Target, an anti-sigma factor antagonist: MTVTLGEHNGWSLLRVAGELDMVSAPGVRRAVHELVAEGRRSLVLDLSEVEFCDSTGIGMLVAARRLMRSCAGRMRLVLPARESHVNRVLAAMGVRRLFDIHPDPDTATLERPQDDLGERPVRRSA

Starting binder, a 124-residue nanobody (VHH): QVQLVESGGGLVQPGGSLRLSCAASGFSSIFLARAWFRQAPGKEREGVSWLNTIDGETTYVDSVKDRFTISRHNANNTVYLQMNMLKPEDTAIYYCAASRNTTITSGPSAYAYWGQGTQVTVSS

The two are predicted to dock like this:
């Protein structure tokens, strides 16, 4: 599996390809923690090239969301618009609605991040 | 700023062993791949061993497989290259490298962070 880290329009962009499972999920979770430690508060996880994801991988996504919320950060997912394995697993586990899902990285990063106000809720585009 | 510093090079007899170290210091940045490269006199820099820090996968060039082992200390600050059964053809300057991507199979252009190198000489 591969992971690349980029920056686009103020967002940290973490692209994951291959398998997101009990072998790889801890490493991805660690990468998110390190981004937060570097002061990054706006994260896009691009999962469009993930071919397999299990409950451990989904658990990592939920944990990453919780971490970003705890520092008043923002987290978006990129998934293909068409049916994909990750879309099916998220739906089956009943957690898809927790995530701000976009069809591609350009759409996910179109709006510049504005807000580093700690734990307070932040409305998009407001 | 991040610095990579190699150590552990030296002169060794054929069949001997060395352990190279690569410490990362300064303000930390995320490294998703760590690697060792080497450059022998008159040759281009070539990859030796690669480590994916996400899943722990390691890769080796065929000429060092089963003789060299890349490993990483806790805290992700130091990587090692254990070199056993050294041969005269392993003589080179060894460089450690790091990337913010897990691209393992690429040559030196895939790596943005480099050490200054440490000399390994296998006398015969």
């Amino acid at each position: 599996m591969t992971v690349t880290l980029g920056e686009h329009n103020g967002w940290s962009l973490l692209r994951v390809a291959g398998e997101l499972d009990m072998v790889s999920a801890p490493g991805v979770r660690r990468a998110v923690h390190e981004l937060v430690a570097e002061g990054r508060r706006s994260l896009v996880l691009d999962l469009s090239e993930v071919e397999f994801c299990d409950s451990t991988g989904i658990g990592m996504l939920v944990a990453a969301r919780r971490l970003m919320r705890s520092c008043a950060g923002r987290m978006r997912l990129v998934l293909p618009a068409r049916e994909s394995h990750v879309n099916r697993v998220l739906a089956a586990m009943g957690v898809r609605r927790l995530f701000d899902i976009h069809p591609d990285p350009d759409t996910a990063t179109l709006e510049r991040p504005q807000d580093d106000l700690g734990e307070r809720p932040v409305r998009r585009s407001a | 700023q991040v610095q990579l510093v190699e150590s552990g090079g030296g002169l060794v007899q054929p069949g001997g062993s060395l352990r190279l170290s690569c410490a990362a210091s300064g303000f930390s940045s995320i490294f998703l791949a760590r690697a060792w490269f080497r450059q022998a006199p008159g040759k281009e820099r070539e990859g030796v061993s690669w480590l994916n820090t996400i899943d722990g996968e390691t890769t080796y060039v065929d000429s060092v497989k089963d003789r060299f082992t890349i490993s990483r200390h806790n805290a992700n600050n130091t990587v090692y290259l254990q070199m056993n059964m050294l041969k005269p053809e392993d003589t080179a300057i060894y460089y450690c490298a790091a990337s913010r991507n897990t691209t393992i199979t690429s040559g030196p252009s895939a790596y943005a962070y480099w050490g200054q190198g440490t000399q390994v000489t296998v006398s015969s």

The site combines the target's N-terminal Met1 and the strand from Thr2 to Leu5 with a helix bearing Gly27, Val28, Arg30, Ala31, Glu34, Leu35 and Glu38. Target Leu14 and Arg40 also lie at the site. Numbering is sequential along each chain rather than by an antibody scheme, and all mutations are in the binder. All structures and binding outcomes here are computational estimates, and none has been measured. Each design is built on and compared with the current lead, the best design so far, which is initially the starting nanobody.

The first design carries p.Arg100Tyr in CDR3, replacing an arginine that rests against target Leu5 and forms a salt bridge with target Glu38. It is predicted to bind worse and is set aside. No reliable binding geometry emerges, so loss of the salt bridge is only a possible contributor.

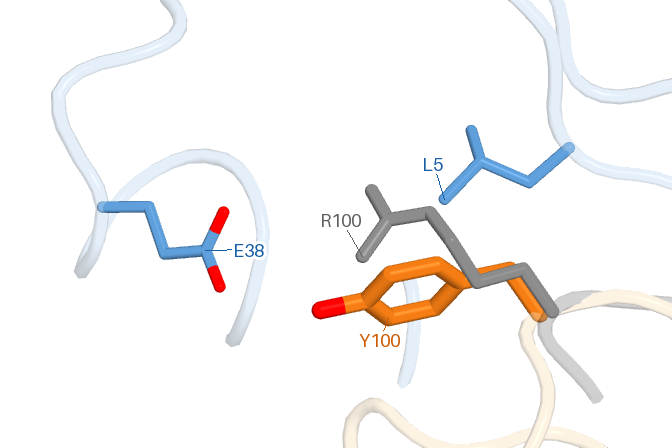
The p.Arg100Tyr mutation, with the old side chain in gray, the new one in orange, and target Leu5 and Glu38 in blue. In every panel, a dashed line is a polar contact in that particular model; the description keeps to bonds found in a majority of the models.

The second design combines p.Ile30Tyr and p.Leu32Arg in CDR1 with p.Asn101Gln and p.Thr102Lys in CDR3. Binder Ile30 contacts target Leu5, Glu34, Leu35 and Glu38, and binder Leu32 touches target Val3, while both CDR3 residues hydrogen-bond to the target strand's backbone. The predicted effect is negative, and the lead stands. The complex cannot be modelled with confidence. Larger or charged side chains may disturb the packing, but no single mutation can be blamed.

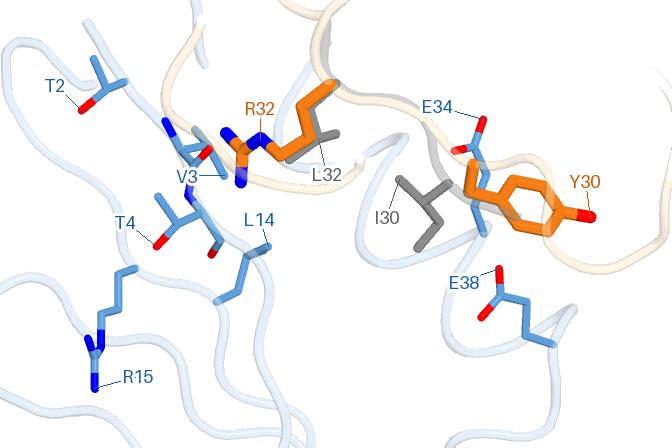
The p.Ile30Tyr and p.Leu32Arg mutations, overlaid on the lead's pose, with target residues including Val3, Leu14, Glu34 and Glu38.

In CDR2, p.Asp55Tyr replaces an aspartate that only grazes target Met1 and Val23. This design is expected to be a weaker binder and is dropped. Its placement is uncertain, and the aspartate's marginal contacts do not explain the result.

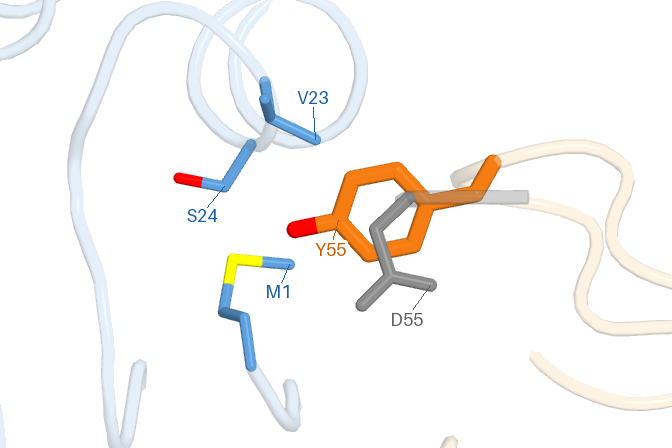
The p.Asp55Tyr mutation beside target Met1, Val23 and Ser24.

The fourth design introduces p.Thr102Ile. This CDR3 threonine lies against target Thr2 and Val3, and hydrogen-bonds to the latter's backbone through both its own backbone and its side chain. The mutation is predicted to be damaging and is not kept. No dependable pose is available, but isoleucine lacks a hydroxyl and presumably forfeits the side-chain bond.

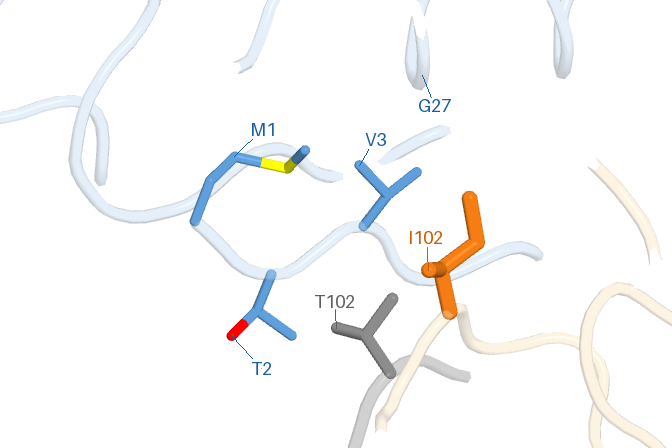
The p.Thr102Ile mutation with target Met1, Thr2, Val3 and Gly27.

The fifth design spans all three CDRs with p.Ile30Ser, p.Leu32Trp, p.Ile54Val and p.Asn101Met. Binder Ile30 bridges the target's strand and helix, binder Leu32 and Asn101 contact the strand, and binder Ile54 touches target Met1, Val3, Gly27 and Val28. The combination is predicted to bind worse, leaving the lead unchanged. Its contacts are unresolved, and the four effects cannot be separated.

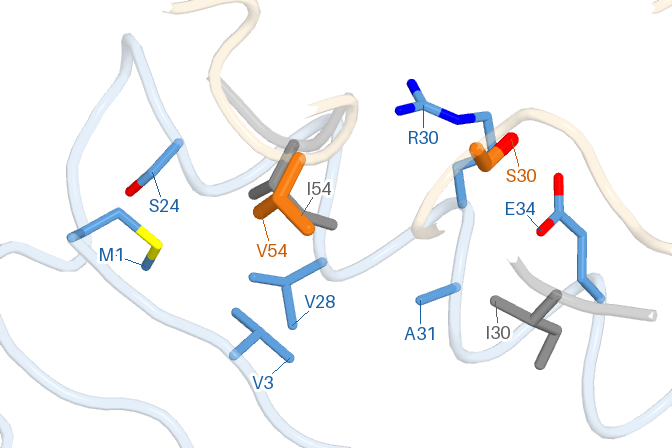
The p.Ile54Val and p.Ile30Ser mutations, overlaid on the lead's pose, with target residues including Met1, Val3, Arg30 and Glu34.

Next, p.Leu32Ile alters the CDR1 leucine that touches target Val3. The predicted effect is negative, so leucine stays. The variant has no well-defined position on the target. Because the two residues match in size and are both nonpolar, shape probably matters here: isoleucine branches closer to the backbone.

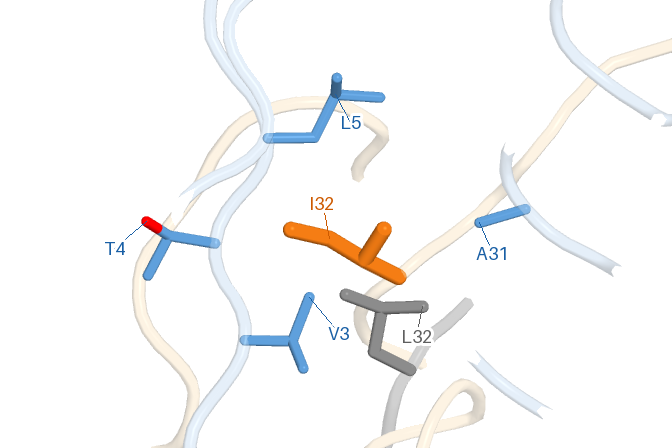
The p.Leu32Ile mutation with target Val3, Thr4, Leu5 and Ala31.

The seventh design, p.Thr102Tyr, returns to the threonine bonded to the backbone of target Val3. A weaker binder is expected, and the mutation is discarded. Although the geometry is uncertain, tyrosine holds its hydroxyl at the far end of a large ring, probably too distant to replace that of threonine.

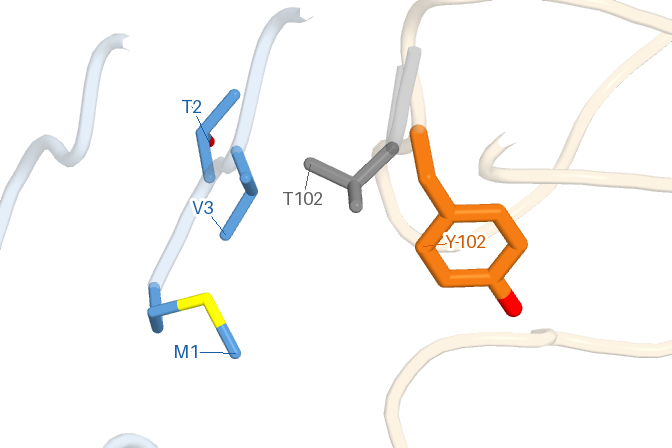
The p.Thr102Tyr mutation beside target Met1, Thr2 and Val3.

The eighth design carries p.Ile30Val, shortening the CDR1 side chain that sits against target Leu5, Glu34, Leu35 and Glu38. It is predicted to bind better and becomes the current lead. Valine still meets target Leu5, Glu34 and Leu35 and keeps a backbone hydrogen bond to target Glu38, which also gains a bond from binder Ser29. Removing one carbon may let the loop settle against the helix while preserving its nonpolar contact.

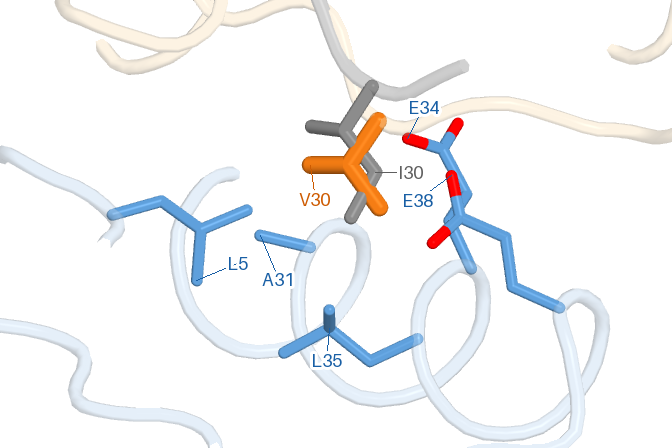
The p.Ile30Val mutation among target Leu5, Ala31, Glu34, Leu35 and Glu38.

On this background, p.Thr102Ser removes a methyl group from the CDR3 residue lying along target Thr2 and Val3. The mutation is predicted to be advantageous and is carried forward. Serine retains both hydrogen bonds to target Val3 and still rests against it, but gives up the contact with target Thr2. Elsewhere, the backbones of binder Ser28 and Ser29 now bond to target Glu38, and binder Ser28 also bonds to target Arg40. Target Glu38 loses its bond from binder Val30 and its salt bridge with binder Arg100, and binder Asn101 no longer bonds to target Leu5. Taken with the isoleucine and tyrosine results, this suggests that a small hydroxyl-bearing residue best fits the strand edge.

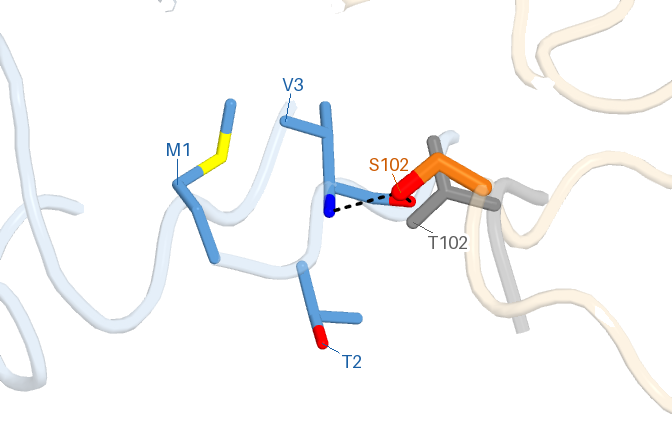
The p.Thr102Ser mutation with target Met1, Thr2 and Val3.

The tenth design introduces p.Leu32Phe, at a CDR1 leucine that now contacts target Val3, Thr4 and Leu5. The predicted effect is positive, making this the current lead. The ring keeps those contacts and also reaches target Leu14 and Ala31, although binder Asn101 loses its packing against target Thr4, and binder Thr103 its hydrogen bond to target Thr2. Phenylalanine appears to fill the nonpolar space between strand and helix more completely.

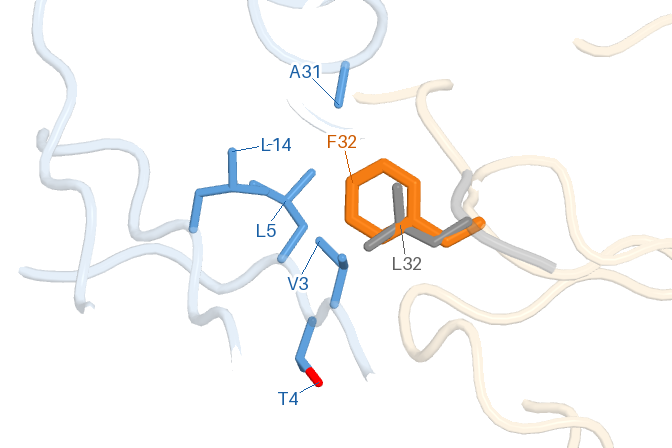
The p.Leu32Phe mutation among target Val3, Thr4, Leu5, Leu14 and Ala31.

With p.Phe32Trp, a larger ring replaces the one touching target Val3, Thr4, Leu5, Leu14 and Ala31. This design is predicted to bind far worse, and phenylalanine is retained. No trustworthy arrangement of the complex is found. The indole is probably too bulky for the space, and its polar NH may be poorly accommodated.

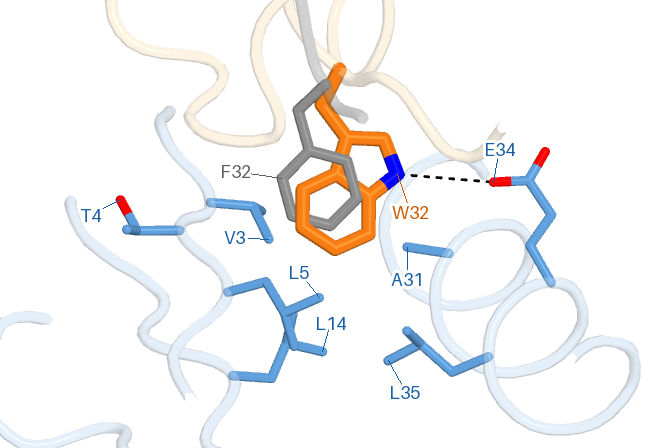
The p.Phe32Trp mutation with target residues including Val3, Leu5, Leu14, Ala31 and Leu35.

The twelfth design applies p.Arg100Tyr to the current lead. Here the arginine contacts target Leu5, shares a backbone hydrogen bond with it, and lies near the like charge of target Arg40. The predicted effect is strongly negative, and the lead is unchanged. The variant cannot be placed reliably. The contacts do not explain this outcome, since removing a charge repulsion would ordinarily help.

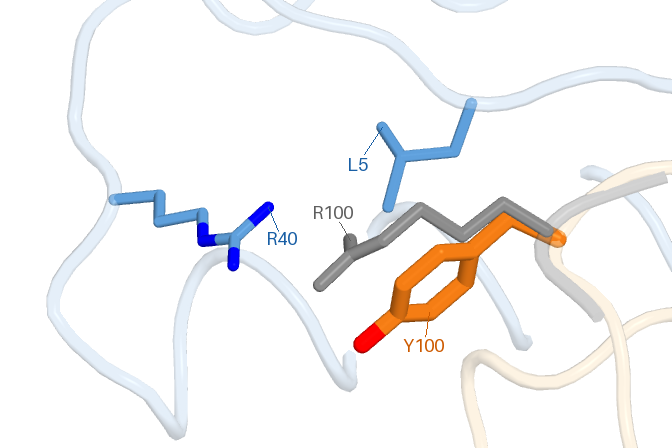
The p.Arg100Tyr mutation with target Leu5 and Arg40.

In CDR1, p.Val30Ala trims the valine that contacts target Leu5, Glu34 and Leu35. The design is expected to be a much weaker binder and is not adopted. Of these partners, alanine reaches only Leu35. Its backbone bonds to target Glu38, while binder Ser28 loses its bond to target Arg40. Alanine seems too short to span strand and helix, so valine probably represents a size optimum.

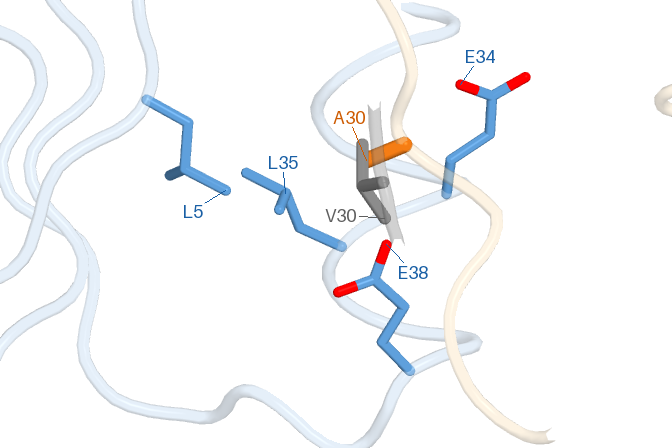
The p.Val30Ala mutation with target Leu5, Glu34, Leu35 and Glu38.

The fourteenth design combines p.Ser28Gly in CDR1, p.Ile54Val and p.Asp55Thr in CDR2, and p.Arg100Tyr in CDR3. In the lead, the serine bonds to target Glu38 and Arg40, and the isoleucine touches target Met1, Val3 and Gly27. The aspartate has no persistent contact, and the arginine lies on target Leu5 near target Arg40. The design is predicted to bind better, and all four mutations enter the current lead.

Binder Gly28 keeps only the backbone bond to target Glu38, against which binder Phe27 now packs. Binder Val54 preserves the isoleucine's contacts and adds a backbone hydrogen bond to target Arg30, while binder Thr55 brushes target Met1. Binder Tyr100 maintains the packing and backbone bond with target Leu5 without placing a positive charge near target Arg40. No mutation can be credited individually. Because p.Arg100Tyr alone is predicted to be strongly damaging in the same background, its effect appears to depend on the accompanying changes.

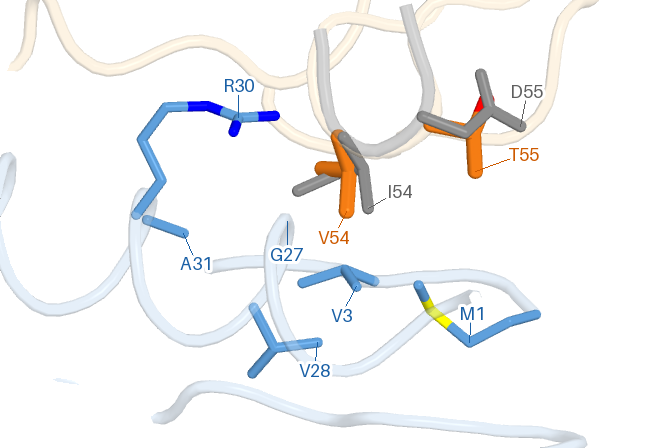
The p.Ile54Val and p.Asp55Thr mutations with target residues including Met1, Val3, Gly27 and Arg30.

The fifteenth design combines p.Gly26Asn and p.Gly28His in CDR1 with p.Asn101Tyr and p.Ser102Arg in CDR3. Binder Gly26 skims target Glu38, to which binder Gly28 bonds. Binder Asn101 lightly contacts target Val3 and Thr4, and binder Ser102 bonds to target Val3. The combination is predicted to be highly damaging and is rejected. No credible pose results. Losing the small hydroxyl side chain at binder position 102 is a plausible cause, but it is not isolated here.

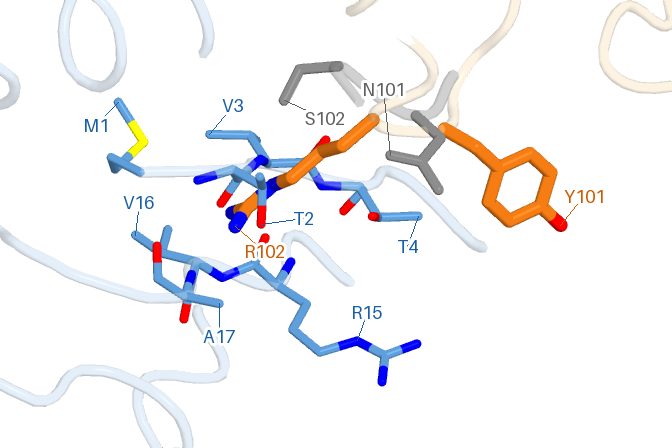
The p.Asn101Tyr and p.Ser102Arg mutations, overlaid on the lead's pose, with target residues including Thr2, Val3, Thr4 and Arg15.

The best design overall is the fourteenth: QVQLVESGGGLVQPGGSLRLSCAASGFGSVFFARAWFRQAPGKEREGVSWLNTVTGETTYVDSVKDRFTISRHNANNTVYLQMNMLKPEDTAIYYCAASYNSTITSGPSAYAYWGQGTQVTVSS

It carries p.Ser28Gly, p.Ile30Val, p.Leu32Phe, p.Ile54Val, p.Asp55Thr, p.Arg100Tyr and p.Thr102Ser. It is predicted to bind far better than the starting nanobody, and its interface is modelled with confidence.

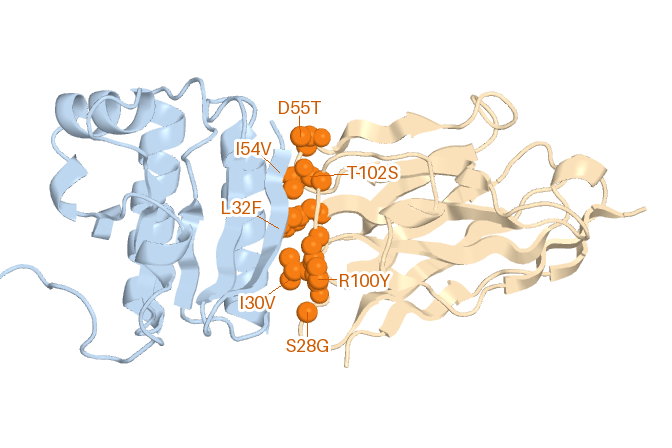
The whole final complex, with the target in pale blue, the binder in pale orange and side chains that differ from the start as orange spheres.

Against this target, the predictions favor closely sized nonpolar side chains between strand and helix, surrounded by backbone hydrogen bonds. The clearest preferences in the binder are valine at position 30, against the helix; phenylalanine at 32, reaching target Leu14 and Ala31; and serine at 102, bonding to the backbone of target Val3. In the final model, binder backbone at 28 and 29 engages target Glu38, at 53 and 54 target Arg30, and at 100 target Leu5. Binder framework residue Arg72 forms a salt bridge with target Glu34, although it remains near the like-charged target Arg30. Binder Gly28, Val54, Thr55 and Tyr100 are supported only as a set. The predictions argue against alanine at binder position 30, isoleucine or tryptophan at 32, bulky residues at 102, and tyrosine introduced alone at 55 or 100.